Antibody Fv edits against a Kazal-like domain-containing protein

Target, a Kazal-like domain-containing protein from Bacteroidota (residues unprefixed): MLTRLIILSAMLVVASCQKDECKKRPKVSCGCTFQYNPVCGCNGETYGNPCMAKCDRITYTMGECI

Starting Fv (heavy chain H: and light chain L:, each numbered sequentially): VH: QVQLQESGPGLVKPSETLSLTCTVSGGSISNREVAWGWIRQPPGKGLEWIGSIEVSGTTYYNPSLKSRVTISVDTSKNQFSLKMNSMTAADTAVYYCARLDRYYSPGRRGYFGAYFGYWGQGTLVTVSS VL: QSALTQPPSVSGAPGQRVAISCTGSSAYIGARNGVHWYQQLPRTAPKLLIYGNSKRPSGVPDRFSGSQSGTSASLVITGLQPEDEADYFCQSWNANLAIAVFGTGTKVTVL

The two are predicted to dock like this:
């Protein structure tokens, strides 16, 4: 019983940290290419390339958001 | 304020190579948020983009000119350059250097564009025997 | 055929309104592209007039306005002044091809 409560508490902490990780945190200065290679940010926004998503500190998957 | 100034020969013989330089002042060519471009205008005609370069060395060229154009950057001189091979009378034009600025916003209907925010005064290049 | 087409010329009397169209395919004018406009006074370099369809740089009078709808963009000059007599060019950036394209240009004549 005690071991199951510890596991549930750890899972709640991990879930809370994962939600905070998809938050726009723009860098003060960031230079990216003009090349278009779109990615879908975890925030549901299409970014022009991986560098542009990294500049907002947003994790992403390759391709435009649908 | 960023200023751009073209320099180079005003007269080029047919079949020879045009070499132009643009000197950037009031700002750094090493600005990674912009690109540096060349545009030309034959007398009495419209504007034609030749190409652009990022300080990283990444280049973008007009497909119709790509085979005979090279754009390069010299960060130590705060300059970028145009070389255009095999010049003909049809290449007689005013040549401008310009800074390419990003028009960008992420989103489902985001903007992924660019425009020329700053221009040099232009230099006439005549191709003649 | 040019990718961005403009009327060759438009004219108006001082104080009047003139409009300049810029038309192209969805590859050049559409949801992902901004249309930008340049004014070229006689024997001078082009100057940025409008960027991102409708945005005015500092120092551009508010009698210059821009808009975009579908595959067409428009530059409007109200209160036409003699100093507005110039050539006007639209421009877009095709992100997929990484190229800039200028419109065919429009001469504005002030009568």

All structures and binding outcomes here are predicted by a computer model, and none is measured.

Variant 1. H:Glu54→Gln, H:Tyr104→Glu and L:Ala95→Leu together are predicted to boost binding. In CDR-H2, H:Gln54 still lies against Phe34, but leaves Thr33 and hydrogen-bonds to the backbone of Cys32 instead of Phe34. Its amide can donate to a backbone carbonyl, which a charged carboxylate cannot. In CDR-H3, H:Glu104 keeps the bond to the Gly48 backbone but loses tyrosine's contact with Met52. In CDR-L3, L:Leu95 offers Tyr36 a larger nonpolar surface. Elsewhere, H:Arg32 and H:Glu33 gain contacts along Ser29–Gly31, while a few with Gln35, Tyr36 and Tyr47 lapse. No single edit can be credited, and all three pass into the template, the best design so far.

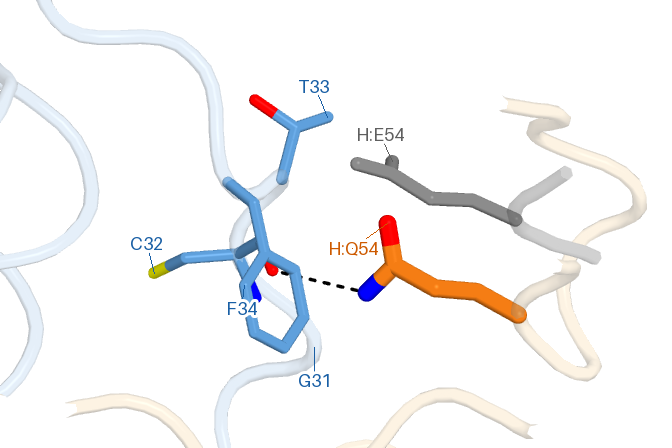
H:Glu54→Gln, with the old side chain gray, the new one orange, and target residues Gly31, Cys32, Thr33 and Phe34 blue. Dashes in these pictures mark polar contacts in a single prediction; a bond that most other predictions lack is treated as absent in the text.

Variant 2. With H:Arg32→Ile, H:Thr58→Ile and H:Gly117→Asp, predicted affinity is about the same. In CDR-H1, H:Ile32 trades arginine's hydrogen bonds to Ser29 for packing along Ser29, Cys30 and Gly31. H:Glu33 loses its bonds to Ser29 and Gly31, and H:Arg108 its packing against Ile66, so gains and losses may cancel. H:Ile58 only grazes Thr33, as threonine does, and H:Asp117 makes no lasting contact. The template stays.

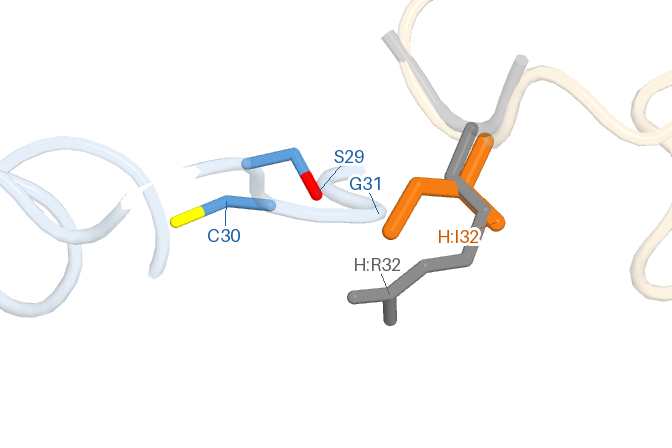
H:Arg32→Ile beside target residues Ser29, Cys30 and Gly31.

Variant 3. H:Glu33→Leu, H:Glu104→Met and H:Pro106→Tyr send computed binding sharply down. No reliable complex emerges, so any explanation rests on the template. There, H:Glu33 hydrogen-bonds along Ser29–Gly31 and H:Glu104 to the Gly48 backbone, polar roles that leucine and methionine would fill poorly. Tyrosine also adds bulk where H:Pro106 just brushes Glu45. None of the edits is kept.

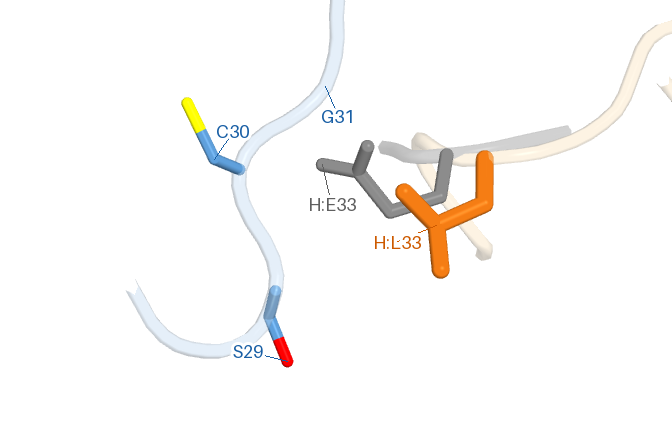
H:Glu33→Leu with Ser29, Cys30 and Gly31 of the target.

Variant 4. The design with H:Thr58→Asp, H:Tyr60→Asn and L:Ala98→Tyr is expected to be a much weaker binder. Its placement on the target is uncertain. In the template, H:Tyr60 of CDR-H2 rests against Phe34 and bonds to its backbone, and asparagine is probably too short to do both. L:Ala98 sits at the edge of Phe34 and Gln35, where tyrosine may not fit, and H:Asp58 would put a charge near Thr33. The template is unchanged.

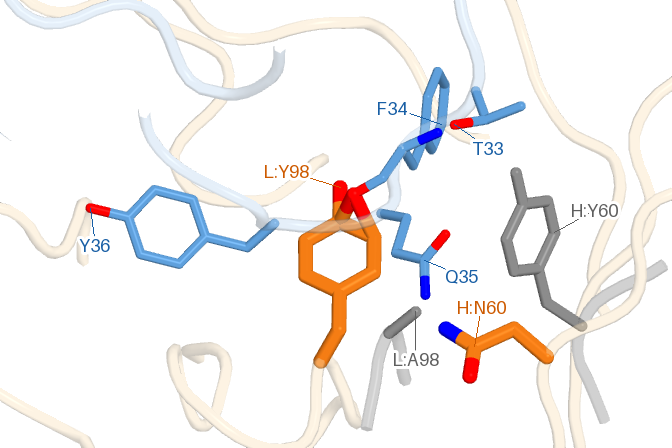
L:Ala98→Tyr and H:Tyr60→Asn around target residues Thr33, Phe34, Gln35 and Tyr36.

Variant 5. After H:Tyr60→Lys, H:Arg102→Tyr and H:Gly107→Asn, predicted binding is far weaker, with no dependable bound structure. The template's H:Arg102, in CDR-H3, hydrogen-bonds to the Cys32 and Thr33 backbone while lying against Cys32, Phe34 and Met52. Tyrosine is unlikely to match the reach and multiple donors of arginine, and H:Lys60 removes a ring beside Phe34. H:Gly107 bonds to Thr46 through its main chain, which asparagine could in principle preserve. The edits are dropped.

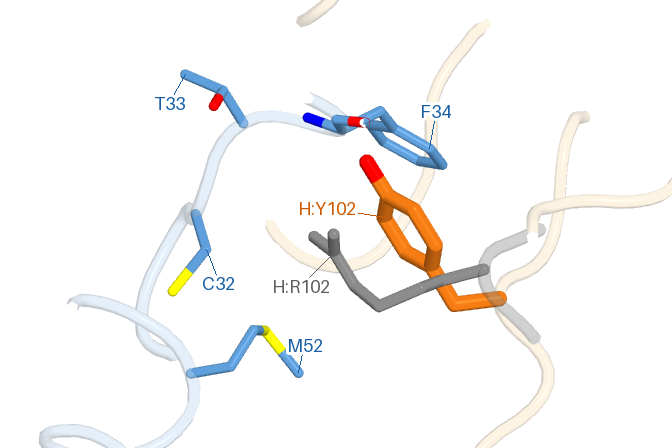
H:Arg102→Tyr laid onto the template's pose, with target residues Cys32, Thr33, Phe34 and Met52.

Variant 6. H:Tyr60→Asp, H:Arg102→Gln and H:Glu104→Asp are predicted to diminish binding greatly. The model cannot place this Fv with confidence. Each edit shortens a side chain that reaches target backbone in the template: at Phe34, at Cys32 and Thr33, and at Gly48, respectively. Polarity alone may be insufficient if the group falls short of its partner. The template stands.

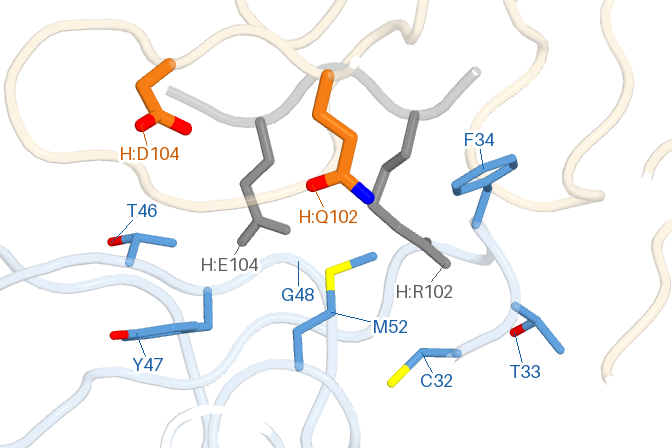
H:Arg102→Gln and H:Glu104→Asp with target residues Cys32–Phe34, Thr46–Gly48 and Met52.

Variant 7. For H:Glu33→Gln, H:Tyr60→Thr and H:Phe112→Leu, predicted affinity is much lower, and the binding mode is unresolved. In the template, H:Phe112 of CDR-H3 spans Tyr36, Thr46, Tyr47 and Gly48, a broad patch that leucine may cover less well than a flat ring. Threonine probably gives up the hold of H:Tyr60 on Phe34, while H:Gln33 removes a charge near Ser29. Nothing carries forward.

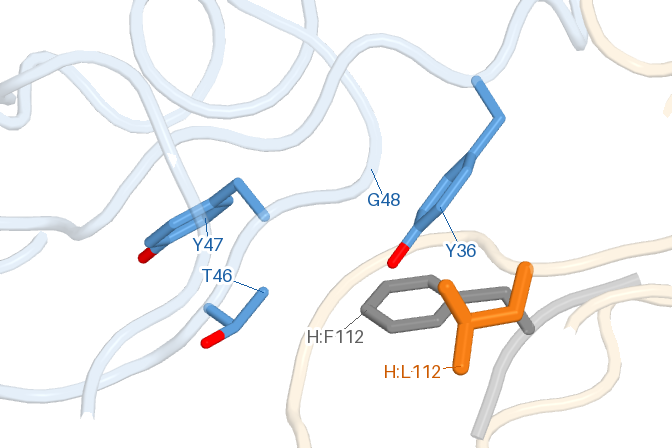
H:Phe112→Leu among the target's Tyr36, Thr46, Tyr47 and Gly48.

Variant 8. With H:Arg108→Trp, L:Arg32→His and L:Ala98→Tyr, computed binding goes down steeply, and no trustworthy pose results. Both arginines engage the target's C-terminal end in the template. H:Arg108 lies against Cys65 and Ile66 and bonds to the Ile66 backbone, while L:Arg32 in CDR-L1 forms a salt bridge with Glu64. Rigid tryptophan and short, mostly neutral histidine are probably poor substitutes, and L:Tyr98 may crowd Phe34. The template is retained.

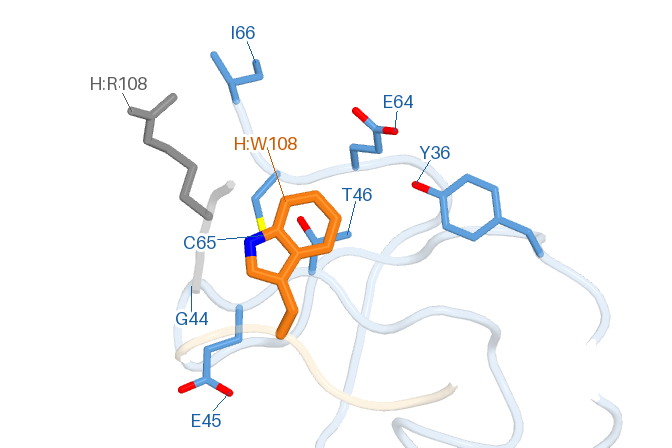
H:Arg108→Trp laid onto the template's pose, near target residues Tyr36, Gly44–Thr46 and Glu64–Ile66.

Variant 9. H:Arg32→Leu, H:Glu33→Asn and H:Gly107→Lys leave predicted binding essentially level. H:Leu32 and H:Asn33 both touch Ser29 but make none of the earlier hydrogen bonds along Ser29–Gly31, suggesting that those bonds are dispensable. H:Lys107 keeps the main-chain bond to Thr46 on the target's strand, so that pairing does not require glycine. The template does not change.

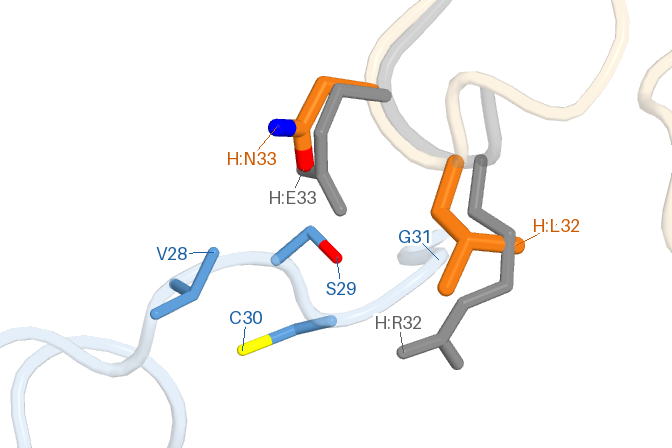
H:Glu33→Asn and H:Arg32→Leu alongside target residues Val28, Ser29, Cys30 and Gly31.

Variant 10. Combining H:Arg102→His, L:Arg32→Tyr and L:Leu95→Thr is expected to give a far weaker binder. The complex is too uncertain to show new contacts. Histidine probably cannot stretch to the Cys32 and Thr33 backbone as arginine does, tyrosine cannot form the salt bridge with Glu64, and threonine offers Tyr36 less nonpolar surface than leucine. All three are set aside.

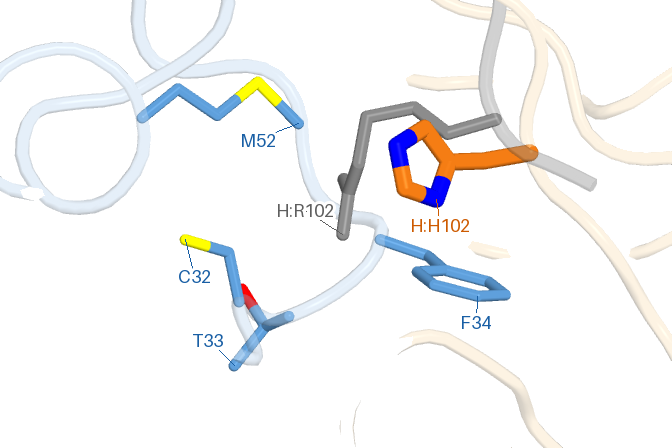
H:Arg102→His with the target's Cys32, Thr33, Phe34 and Met52.

Variant 11. H:Arg32→Asn, H:Arg102→Gly and L:Leu95→Asn make predicted affinity much lower, with no settled pose. Glycine removes the whole side chain that links Cys32–Phe34 to Met52, and L:Asn95 puts a polar amide by the Tyr36 ring. H:Arg32 is replaced without net loss in variants 2 and 9, so the other two edits are the likelier causes, though neither is isolated. The template remains.

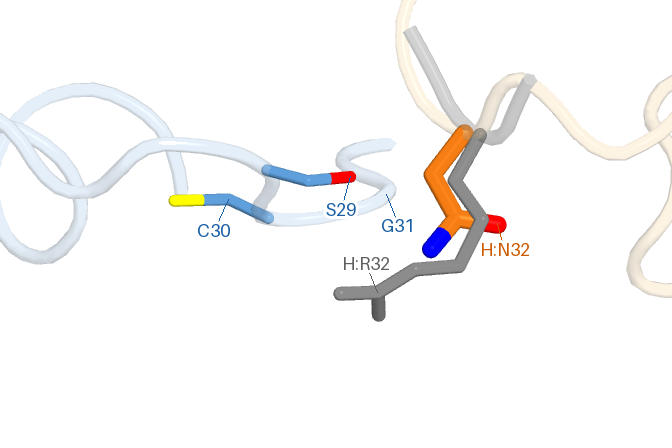
H:Arg32→Asn laid onto the template's pose, beside target residues Ser29, Cys30 and Gly31.

Variant 12. The edits H:Asp101→Asn, H:Arg102→His and H:Phe112→Ser are predicted to diminish binding severely. The model finds no convincing arrangement. H:Asp101 only skims Phe34 in the template, but the other two positions supply much of CDR-H3's grip. Serine would leave the patch at Tyr36 and Thr46–Gly48 largely uncovered, plausibly compounding the loss of arginine's backbone bonds. The edits are discarded.

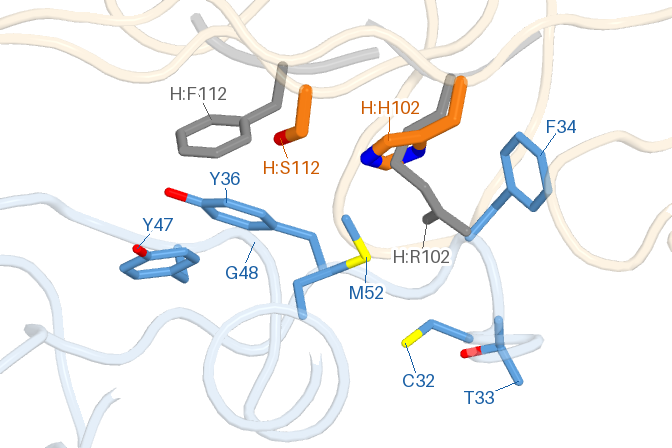
H:Arg102→His and H:Phe112→Ser laid onto the template's pose, with target residues Cys32–Phe34, Tyr36, Tyr47, Gly48 and Met52.

Variant 13. With H:Arg32→Ile, H:Tyr111→Gln and L:Ala31→Pro, computed binding goes up. H:Ile32 packs along Ser29–Gly31 in place of arginine's bonds to Ser29, and H:Glu33 loses its bonds to Ser29 and Gly31. The same exchange accompanies no gain in variant 2, and the other two positions have no lasting target contact before or after, so the contacts do not explain the improvement. An effect on the shape of CDR-H3 or CDR-L1 is possible. This variant becomes the template.

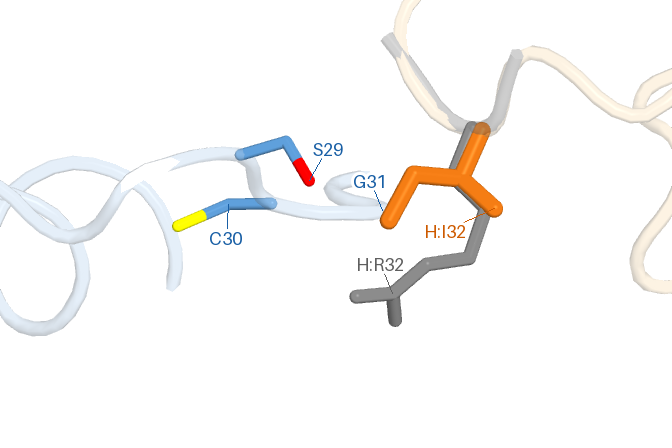
H:Arg32→Ile next to the target's Ser29, Cys30 and Gly31.

Variant 14. H:Leu100→Tyr, H:Gly107→Pro and L:Leu95→Ile give much weaker predicted binding. H:Tyr100 still meets Phe34, and L:Ile95 still meets Tyr36. H:Pro107, however, loses the main-chain bond to Thr46 and merely grazes Glu45. Its neighbour H:Arg108 loses its bonds to Thr46 and Ile66 and its contact with Cys65. Proline lacks a backbone NH and restricts the chain, so it plausibly disrupts this stretch of CDR-H3, although it is not tested alone. H:Glu33 regains its bond to Gly31, but the template stays as it is.

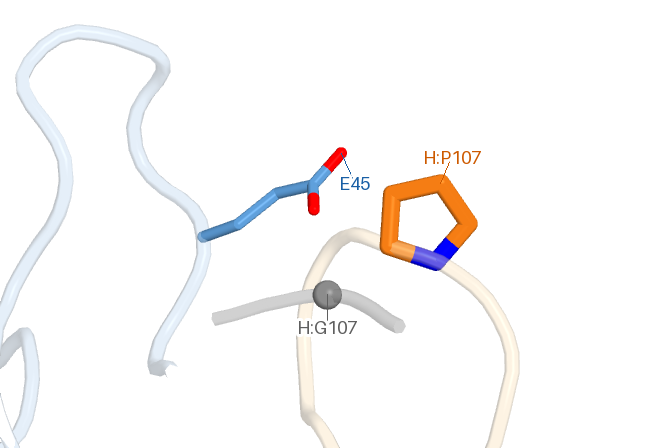
H:Gly107→Pro with target residue Glu45.

Variant 15. After H:Ile32→Arg, H:Asp101→Glu and L:Ala98→Thr, predicted affinity is far lower, and the Fv has no well-defined position. Arginine replaces the isoleucine lying along Ser29–Gly31, but earlier templates accommodate it, which points toward the other edits. H:Asp101 and L:Ala98 make only glancing contact with Phe34, so lost contacts explain little. Larger side chains there may disturb the pocket around that ring. The edits are not kept.

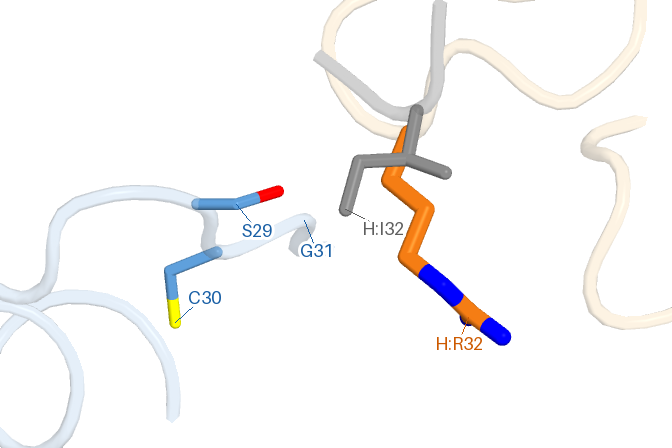
H:Ile32→Arg beside Ser29, Cys30 and Gly31 of the target.

The best design overall is variant 13, whose predicted binding is far stronger than that of the start, with a confidently modelled interface. It carries H:Arg32→Ile, H:Glu54→Gln, H:Tyr104→Glu, H:Tyr111→Gln, L:Ala31→Pro and L:Ala95→Leu.

Final sequence: VH: QVQLQESGPGLVKPSETLSLTCTVSGGSISNIEVAWGWIRQPPGKGLEWIGSIQVSGTTYYNPSLKSRVTISVDTSKNQFSLKMNSMTAADTAVYYCARLDRYESPGRRGQFGAYFGYWGQGTLVTVSS VL: QSALTQPPSVSGAPGQRVAISCTGSSAYIGPRNGVHWYQQLPRTAPKLLIYGNSKRPSGVPDRFSGSQSGTSASLVITGLQPEDEADYFCQSWNLNLAIAVFGTGTKVTVL

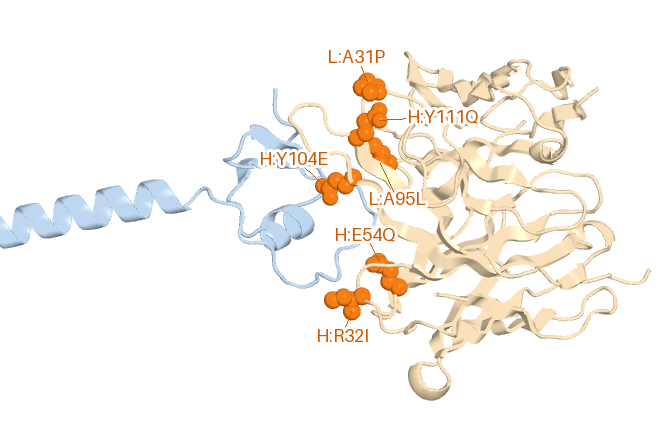
The final complex, with the target pale blue, the binder pale orange, and side chains that differ from the start as orange spheres.

The predictions favor a binder that encloses the target's Phe34 and hydrogen-bonds to the loop backbone around it. H:Ala35, H:Leu100 and H:Ala114 provide nonpolar lining, while H:Gln54, H:Tyr60, H:Arg102 and L:Trp93 combine packing with backbone bonds. Beside this pocket, they favor an aromatic ring at H:Phe112 across Tyr36 and Thr46–Gly48, and a nonpolar side chain such as L:Leu95 on Tyr36. The main chain at H:Gly107 and H:Arg108 should stay free to bond with Thr46, with the long H:Arg108 side chain reaching Cys65 and Ile66 and a positive L:Arg32 facing Glu64. The Ser29–Gly31 edge is more permissive, accepting either hydrogen bonds or nonpolar packing from CDR-H1.

The predictions disfavor replacing H:Tyr60, H:Arg102, H:Phe112 or the arginines facing the target's C-terminus, putting proline in place of H:Gly107, enlarging L:Ala98, and altering H:Asp101. Every variant with such an edit is expected to bind far more weakly, but because the edits come in groups, the part each plays remains an inference.